Client: My target is a bacterial polyketide cyclase: MKRIGLLLIMVSVSMLQASETKVENVLNGYMNAWAEHNISKIDSYYNQNVIWYDLPSDTTTKGKKEVTKAITDAFMAYVPDMYWVKTGDVFVSGNTITYEWTYGGTFSGLWGKTKITNKKFSIKGISTTTVDENGKIIAQKDYYDLYGFQTQLGL

The starting binder is a nanobody: QVQLQESGGGLVQAGGSLRLSCAASGSIKGLYMTGWYRQAPGKQRELVAAILSNGHTIYANSVKGRFTISRDNAANTVYLQMNSLKPEDTAVYYCNVQTGKSGTLRKTYWGQGTQVTVSS

Co-folded model of the target and the binder:
Amino acid sequence: MKRIGLLLIMVSVSMLQASETKVENVLNGYMNAWAEHNISKIDSYYNQNVIWYDLPSDTTTKGKKEVTKAITDAFMAYVPDMYWVKTGDVFVSGNTITYEWTYGGTFSGLWGKTKITNKKFSIKGISTTTVDENGKIIAQKDYYDLYGFQTQLGL
Amino acid sequence: QVQLQESGGGLVQAGGSLRLSCAASGSIKGLYMTGWYRQAPGKQRELVAAILSNGHTIYANSVKGRFTISRDNAANTVYLQMNSLKPEDTAVYYCNVQTGKSGTLRKTYWGQGTQVTVSS
Repeated sequence: MKRIGLLLIMVSVSMLQASETKVENVLNGYMNAWAEHNISKIDSYYNQNVIWYDLPSDTTTKGKKEVTKAITDAFMAYVPDMYWVKTGDVFVSGNTITYEWTYGGTFSGLWGKTKITNKKFSIKGISTTTVDENGKIIAQKDYYDLYGFQTQLGL
Repeated sequence: QVQLQESGGGLVQAGGSLRLSCAASGSIKGLYMTGWYRQAPGKQRELVAAILSNGHTIYANSVKGRFTISRDNAANTVYLQMNSLKPEDTAVYYCNVQTGKSGTLRKTYWGQGTQVTVSS
């Protein structure tokens, strides 16, 4: 009983550590693709059935091509100088990594019906990224400071 | 192509200061962001500080208030002033430059790294 339980714990710890290294490497590559503004490379990280959850709009988008378009439209299209980098704590549990980040740039475009021109911003957030057994992202969930975002845009 | 020359690393006692420099050479078109990453043995490379073409600065939480990034555009050089150094700051520090016009594919360049060692 106790010796069997110890063996299972040691095996589980080893598998967890290997999975944690894998998901962190996937995240680093995924964020590098964003740093390059390489939409095709961003898309290549997604599982065919990936979901993207965006807390501020409370919306979920499903599907590789749909997510690629929606997420880059949301964060890159009106912010052509956007940056997205890890700036705080990172937590790994199994195939899910949770990480604190900073996202910013210069916003020019429409926010609803309001036209915004050349407004600089920098906001913090936290995300979870979950990968499947093949190292493809199956869930991306983004949680960020919408109030701070709107305030810096003058809304 | 862009080449990056790092300098200013070394051995320093805890509480001390170092200033890293990264000089960029070659044809730099559309400078977007430059900064410093670091990698300690057995750890992933992590952001330390960055400065964007619009002047905005980003700091990792672990260095905020102790490190200051600055840029001399005439010299194509970025600096990292590191104060109140701790043993936990021991790592290889890499210069990073990203180029590209807004809305286009970015290119990323890395330096070879400079060792910073903080003894207790």

Where does it sit?

Consultant: It covers a strand surface that includes target Y83, V85, T102 and K120 to S122, the loop at P80 to M82, and a helix and loop running from T21 to N38. All structures and binding outcomes here are computational estimates, and none has been measured. Numbering runs sequentially along each chain, without an antibody scheme.

The binder's CDR2 loop lies on the strands, Y32 in CDR1 meets target D81 to Y83, and CDR3 reaches target E36 to N38 and P80. In the framework, Q44, L47 and N61 contact the target's helix, V85 and T87, respectively.

Client: Call the best design so far the template. What should I58L, in CDR2, do to target engagement?

Consultant: It probably weakens engagement. Binder I58 rests against target Y83 and V85, whereas the mutant cannot be placed with confidence. Leucine is the same size but branches farther from the backbone, so shape may matter here.

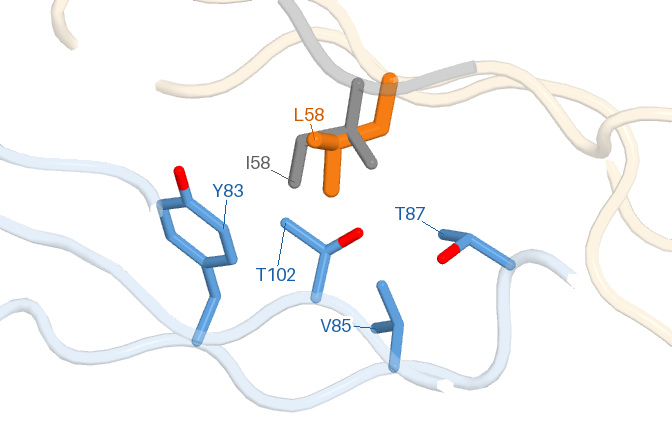
I58L, with the old side chain gray, the new one orange, and target Y83, V85, T87 and T102 blue. Here and below, any dashes link polar atoms that lie close in one sampled model; the text goes by what most predictions agree on, which may be fewer bonds.

Client: Does G103L, in CDR3, bind more tightly or more loosely than the template?

Consultant: More loosely, by prediction. Binder G103 makes a backbone-to-backbone hydrogen bond with target P80, and with leucine no reliable pose emerges. A bulky side chain may crowd this close approach.

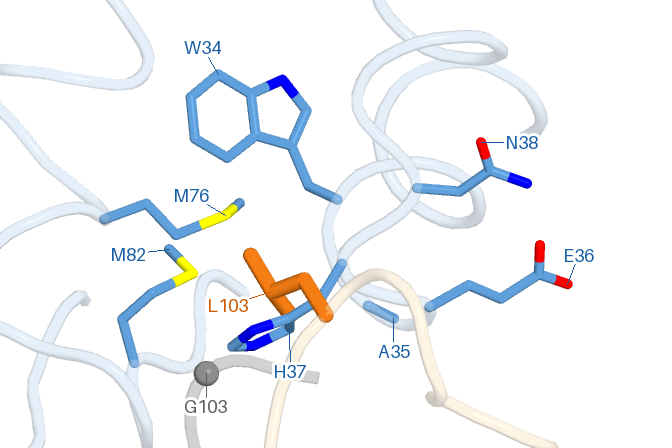
G103L laid onto the template's pose, near target W34 to N38, M76 and M82.

Client: Does Y32R help or hurt?

Consultant: It is predicted to hurt. Binder Y32 lies against target D81 and Y83 and hydrogen bonds to the backbone from D81 to Y83. The mutant has no dependable placement, perhaps because a long, charged side chain fits this spot poorly.

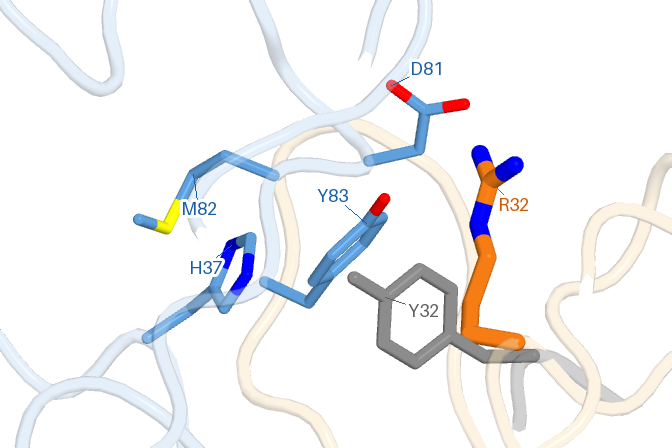
Y32R overlaid on the template's pose, with target H37, D81, M82 and Y83.

Client: What do you predict for G103I?

Consultant: Probably weaker engagement. The glycine's bond to target P80 again gives way to an uncertain pose. Two differently branched residues fare alike, which suggests that bulk is the difficulty.

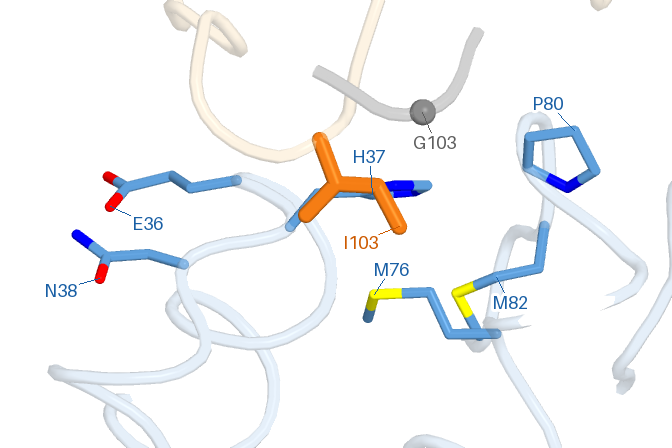
G103I superimposed on the template's pose, with target E36 to N38, M76, P80 and M82.

Client: Is L105S+R106P, in CDR3, tighter or looser?

Consultant: Looser, in the prediction. Binder L105 touches target N38, while R106 lies along target E36 and H37 and hydrogen bonds to both and to P80. The mutant has no trustworthy pose. Proline removes both the arginine side chain and the backbone NH, a plausible cost, but the two mutations cannot be separated.

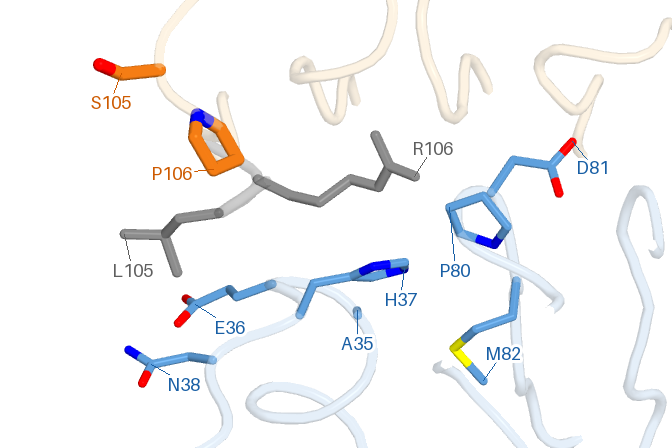
L105S+R106P laid onto the template's pose, beside target A35 to N38 and P80 to M82.

Client: Does L31Y+I58V help or hurt?

Consultant: It is predicted to help, and becomes the template. Binder position 31, in CDR1, has no stable contact before or after. Position 58 goes from touching target Y83 and V85 to touching Y83 and T102. Valine keeps isoleucine's early branching in a smaller side chain, which may suit these strands, though either mutation could be responsible.

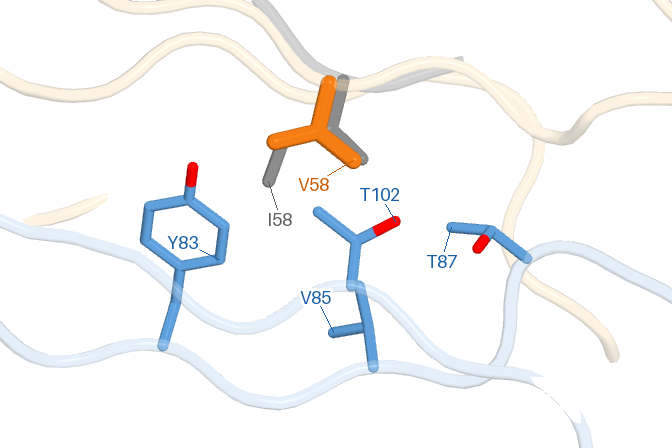
I58V among target Y83, V85, T87 and T102.

Client: How should H56W, in CDR2, affect engagement?

Consultant: It probably weakens it. Binder H56 touches target F121, and tryptophan spreads across K120, F121 and S122. However, binder N54 loses its hydrogen bond to target T106, so the larger ring may gain surface by disturbing its neighbour.

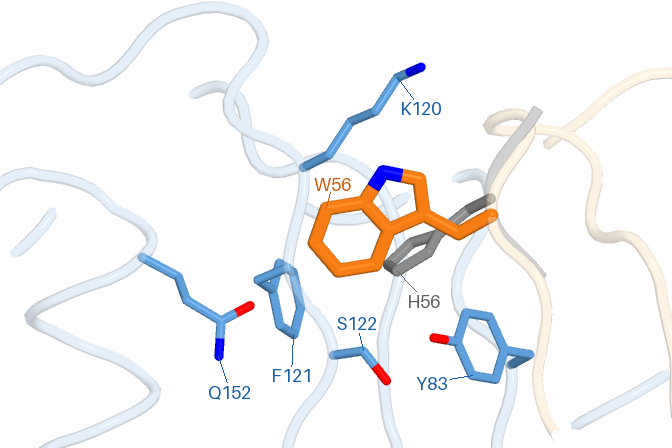
H56W with target Y83, K120, F121, S122 and Q152.

Client: Does Q98L+T104K, in CDR3, bind more tightly or more loosely?

Consultant: More tightly, as modelled, and both mutations carry forward. Binder Q98 only grazes target A35, whereas leucine settles against it, a reasonable match for a methyl group. Position 104 still just brushes target E36 and H37. Binder S102 gains hydrogen bonds to the target backbone at P80 and D81, and binder T108 gains one to target N32, while binder N61 loses one to target T87. Neither mutation can take sole credit.

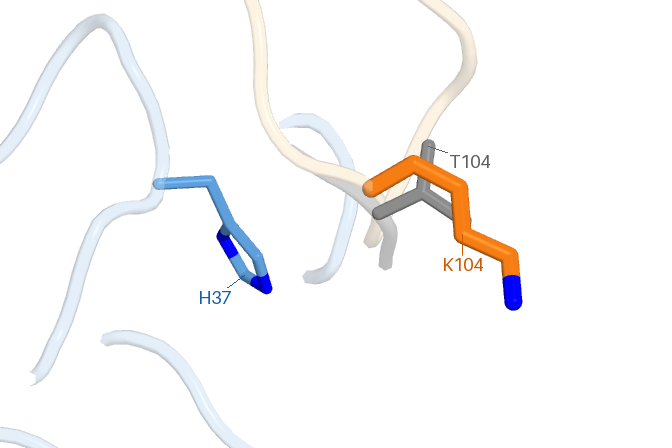
T104K beside target H37.

Client: Does V58Y help or hurt?

Consultant: It is expected to hurt badly. In this template, binder V58 nestles among target Y83, V85 and T102, and the tyrosine mutant finds no convincing pose. Together with I58L, that suggests a space suited to compact, beta-branched residues.

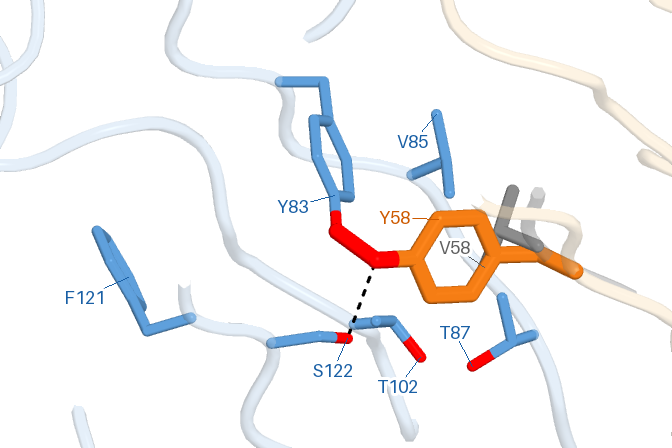
V58Y with target Y83, V85, T87, T102, F121 and S122.

Client: What is the likely consequence of L98K+K104H?

Consultant: Probably much weaker engagement. The template has L98 against target A35 and K104 skimming target E36 and H37, but the mutant's placement is unresolved. A charge beside the alanine may be costly, although the histidine could also contribute.

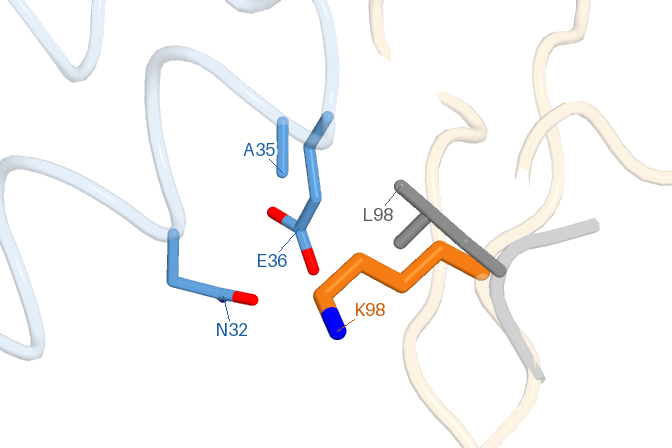
L98K overlaid on the template's pose, with target N32, A35 and E36.

Client: Is L52F, in CDR2, tighter or looser?

Consultant: Far tighter, by prediction, making it the new template. Both residues lie against target Y83, but phenylalanine offers a broad aromatic surface that plausibly fits the tyrosine better. Binder N54 also gains a hydrogen bond to the backbone of target G105. The improvement comes although binder Y32 loses its hydrogen bond to target M82, and binder S102 those to target P80 and D81.

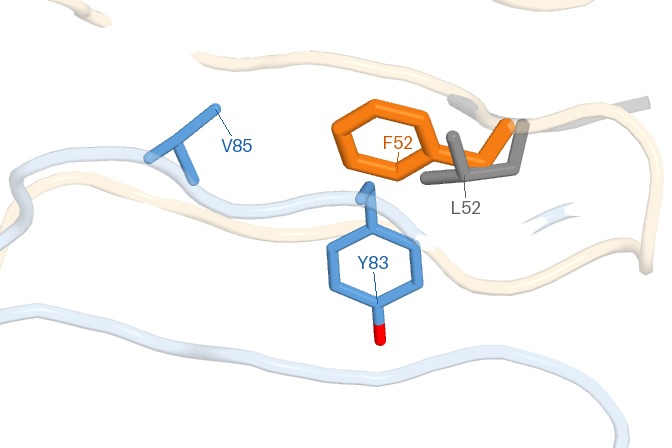
L52F beside target Y83 and V85.

Client: Does L98H+R106W help or hurt?

Consultant: It hurts, according to the prediction. Binder position 98 trades packing on target A35 for a glancing contact with N32. Tryptophan at 106 rests on target A35 and E36 but lacks arginine's hydrogen bonds to A35, E36, H37, P80 and M82. Binder Q44, L105 and T108 lose contacts too. The missing polar network is a likely cause, though not an isolated one.

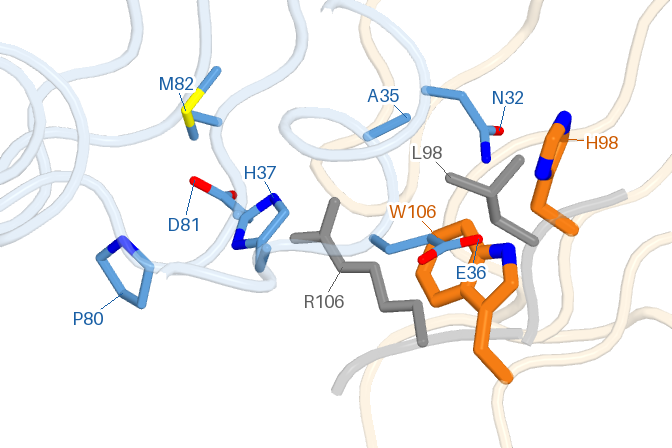
L98H+R106W with target N32, A35 to H37 and P80 to M82.

Client: What should L98Q+L105Y do to engagement?

Consultant: Probably little, so the template stays. Glutamine at 98 loosens the contact with target A35, while tyrosine at 105 meets target N38 as leucine does. Binder T108 loses hydrogen bonds to target N32 and E36, and some packing shifts elsewhere. The mutations may each be minor, or they may offset each other.

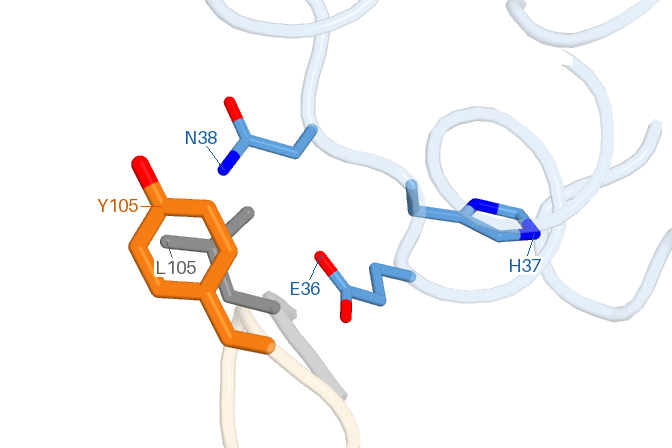
L105Y near target E36, H37 and N38.

Client: Does Y32A bind more tightly or more loosely?

Consultant: More tightly, as computed, and it joins the template. By now binder Y32 touches target D81 and hydrogen bonds to the backbone of P80, whereas alanine makes no lasting contact. The contacts do not explain the gain. It does suggest that Y32R suffers from adding arginine more than from losing tyrosine, though the templates differ.

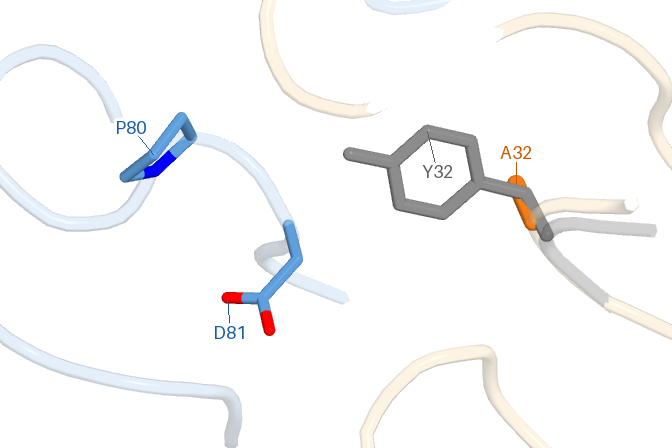
Y32A beside target P80 and D81.

Client: Does F52L+K107Y help or hurt?

Consultant: It is predicted to hurt. Leucine at 52 still meets target Y83, but binder H56 and V58 lose their packing against target Y83 and T102, respectively. In CDR3, position 107 gives up a faint contact with target E36, while binder R106 gains one with target D81. This fits a preference for phenylalanine at 52, although K107Y may share the cost.

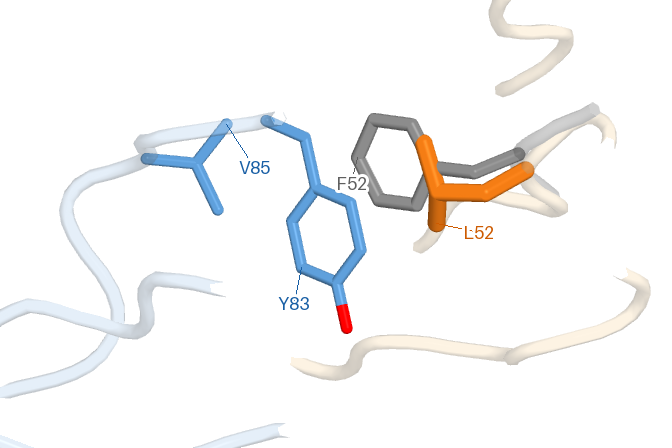
F52L with target Y83 and V85.

Client: What do you expect from F52A+N54R?

Consultant: Probably far weaker engagement. Alanine still touches target Y83, as binder M33 now does, but offers much less surface. Arginine at 54 keeps the backbone bond to target K120 and replaces hydrogen bonds to G105 and T106 with one to N118 and packing on T106. Binder H56 also loses target F121. Either mutation could be unsettling CDR2.

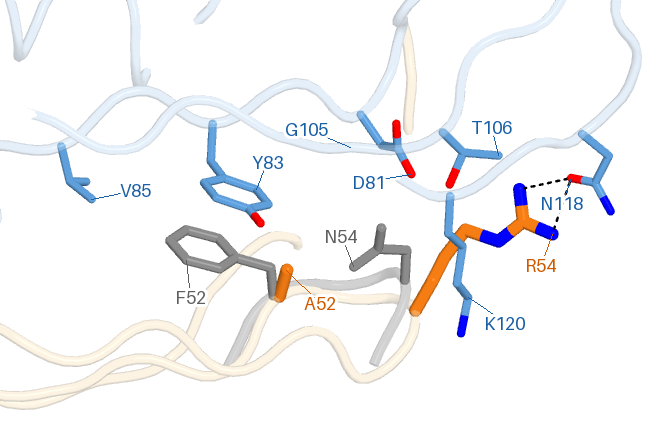
F52A+N54R with target Y83, V85, G105, T106, N118 and K120.

Client: Is F52T+H56D tighter or looser?

Consultant: Much looser, by prediction. Binder F52 and H56 both press on target Y83, and H56 also hydrogen bonds to it and touches target K120 and F121. The mutant cannot be positioned reliably. Replacing both rings with small polar residues plausibly strips away the packing around that tyrosine.

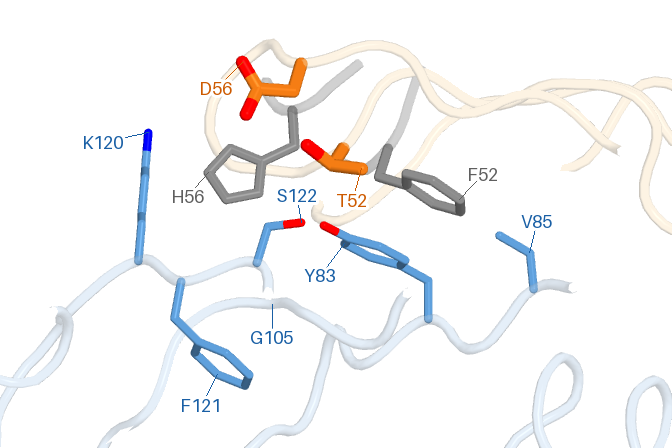
F52T+H56D laid onto the template's pose, with target Y83, V85, G105 and K120 to S122.

Client: Does S102D+G103S help or hurt?

Consultant: Neither, as modelled, and the template is kept. Binder S102 and G103 both hydrogen bond to the backbone of target P80, while their replacements hold no steady contact. Those bonds therefore seem dispensable here, which favors bulk as the explanation for G103L and G103I.

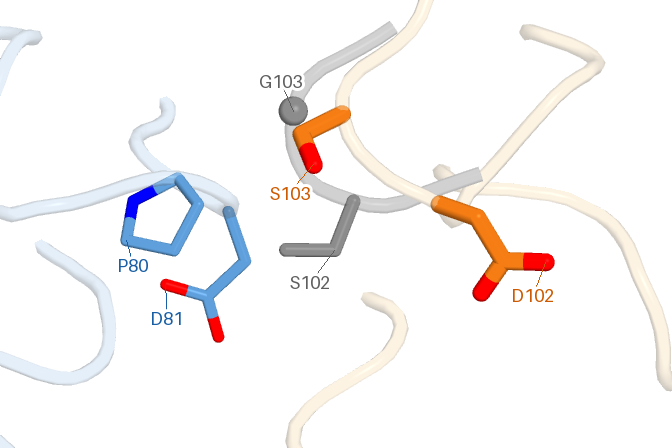
S102D+G103S beside target P80 and D81.

Client: Which design is best overall?

Consultant: The one carrying L31Y+Y32A+L52F+I58V+Q98L+T104K. It has a confidently modelled interface and is predicted to bind far better than the start. Its sequence is: QVQLQESGGGLVQAGGSLRLSCAASGSIKGYAMTGWYRQAPGKQRELVAAIFSNGHTVYANSVKGRFTISRDNAANTVYLQMNSLKPEDTAVYYCNVLTGKSGKLRKTYWGQGTQVTVSS

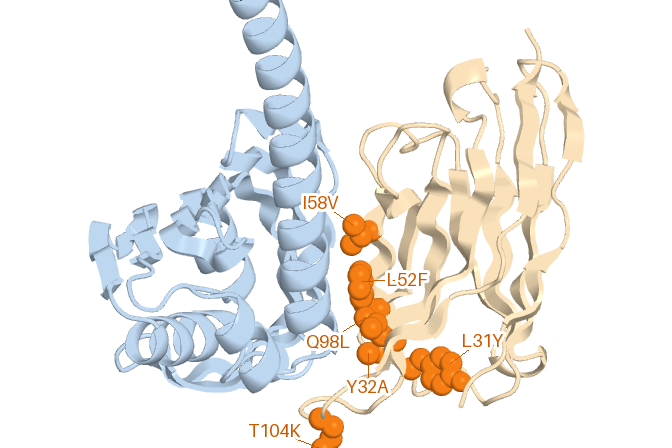
The whole final complex, with the target pale blue, the binder pale orange and side chains that differ from the start as orange spheres.

Client: So what does this target want from a binder?

Consultant: The predictions favor a CDR2 fitted around target Y83. The clearest evidence is for aromatic F52, accompanied by H56 against target Y83 and F121, a compact beta-branched residue at 58, and short, polar N54 bonding to target G105 and T106.

In CDR3, they favor keeping R106 for its hydrogen bonds to target E36, H37 and the P80 loop. Binder L98 suits target A35, though glutamine is tolerated alongside L105Y, and the evidence at both 98 and 106 comes from paired mutations. Framework Q44, L47 and N61 retain contacts but are untested. At binder position 32, small alanine is preferred despite touching less.

They argue against arginine at 32, tryptophan at 56, leucine or tyrosine at 58, and bulky hydrophobic residues at 103. With less certainty about individual causes, they also disfavor shrinking F52, placing lysine at 98 or replacing R106.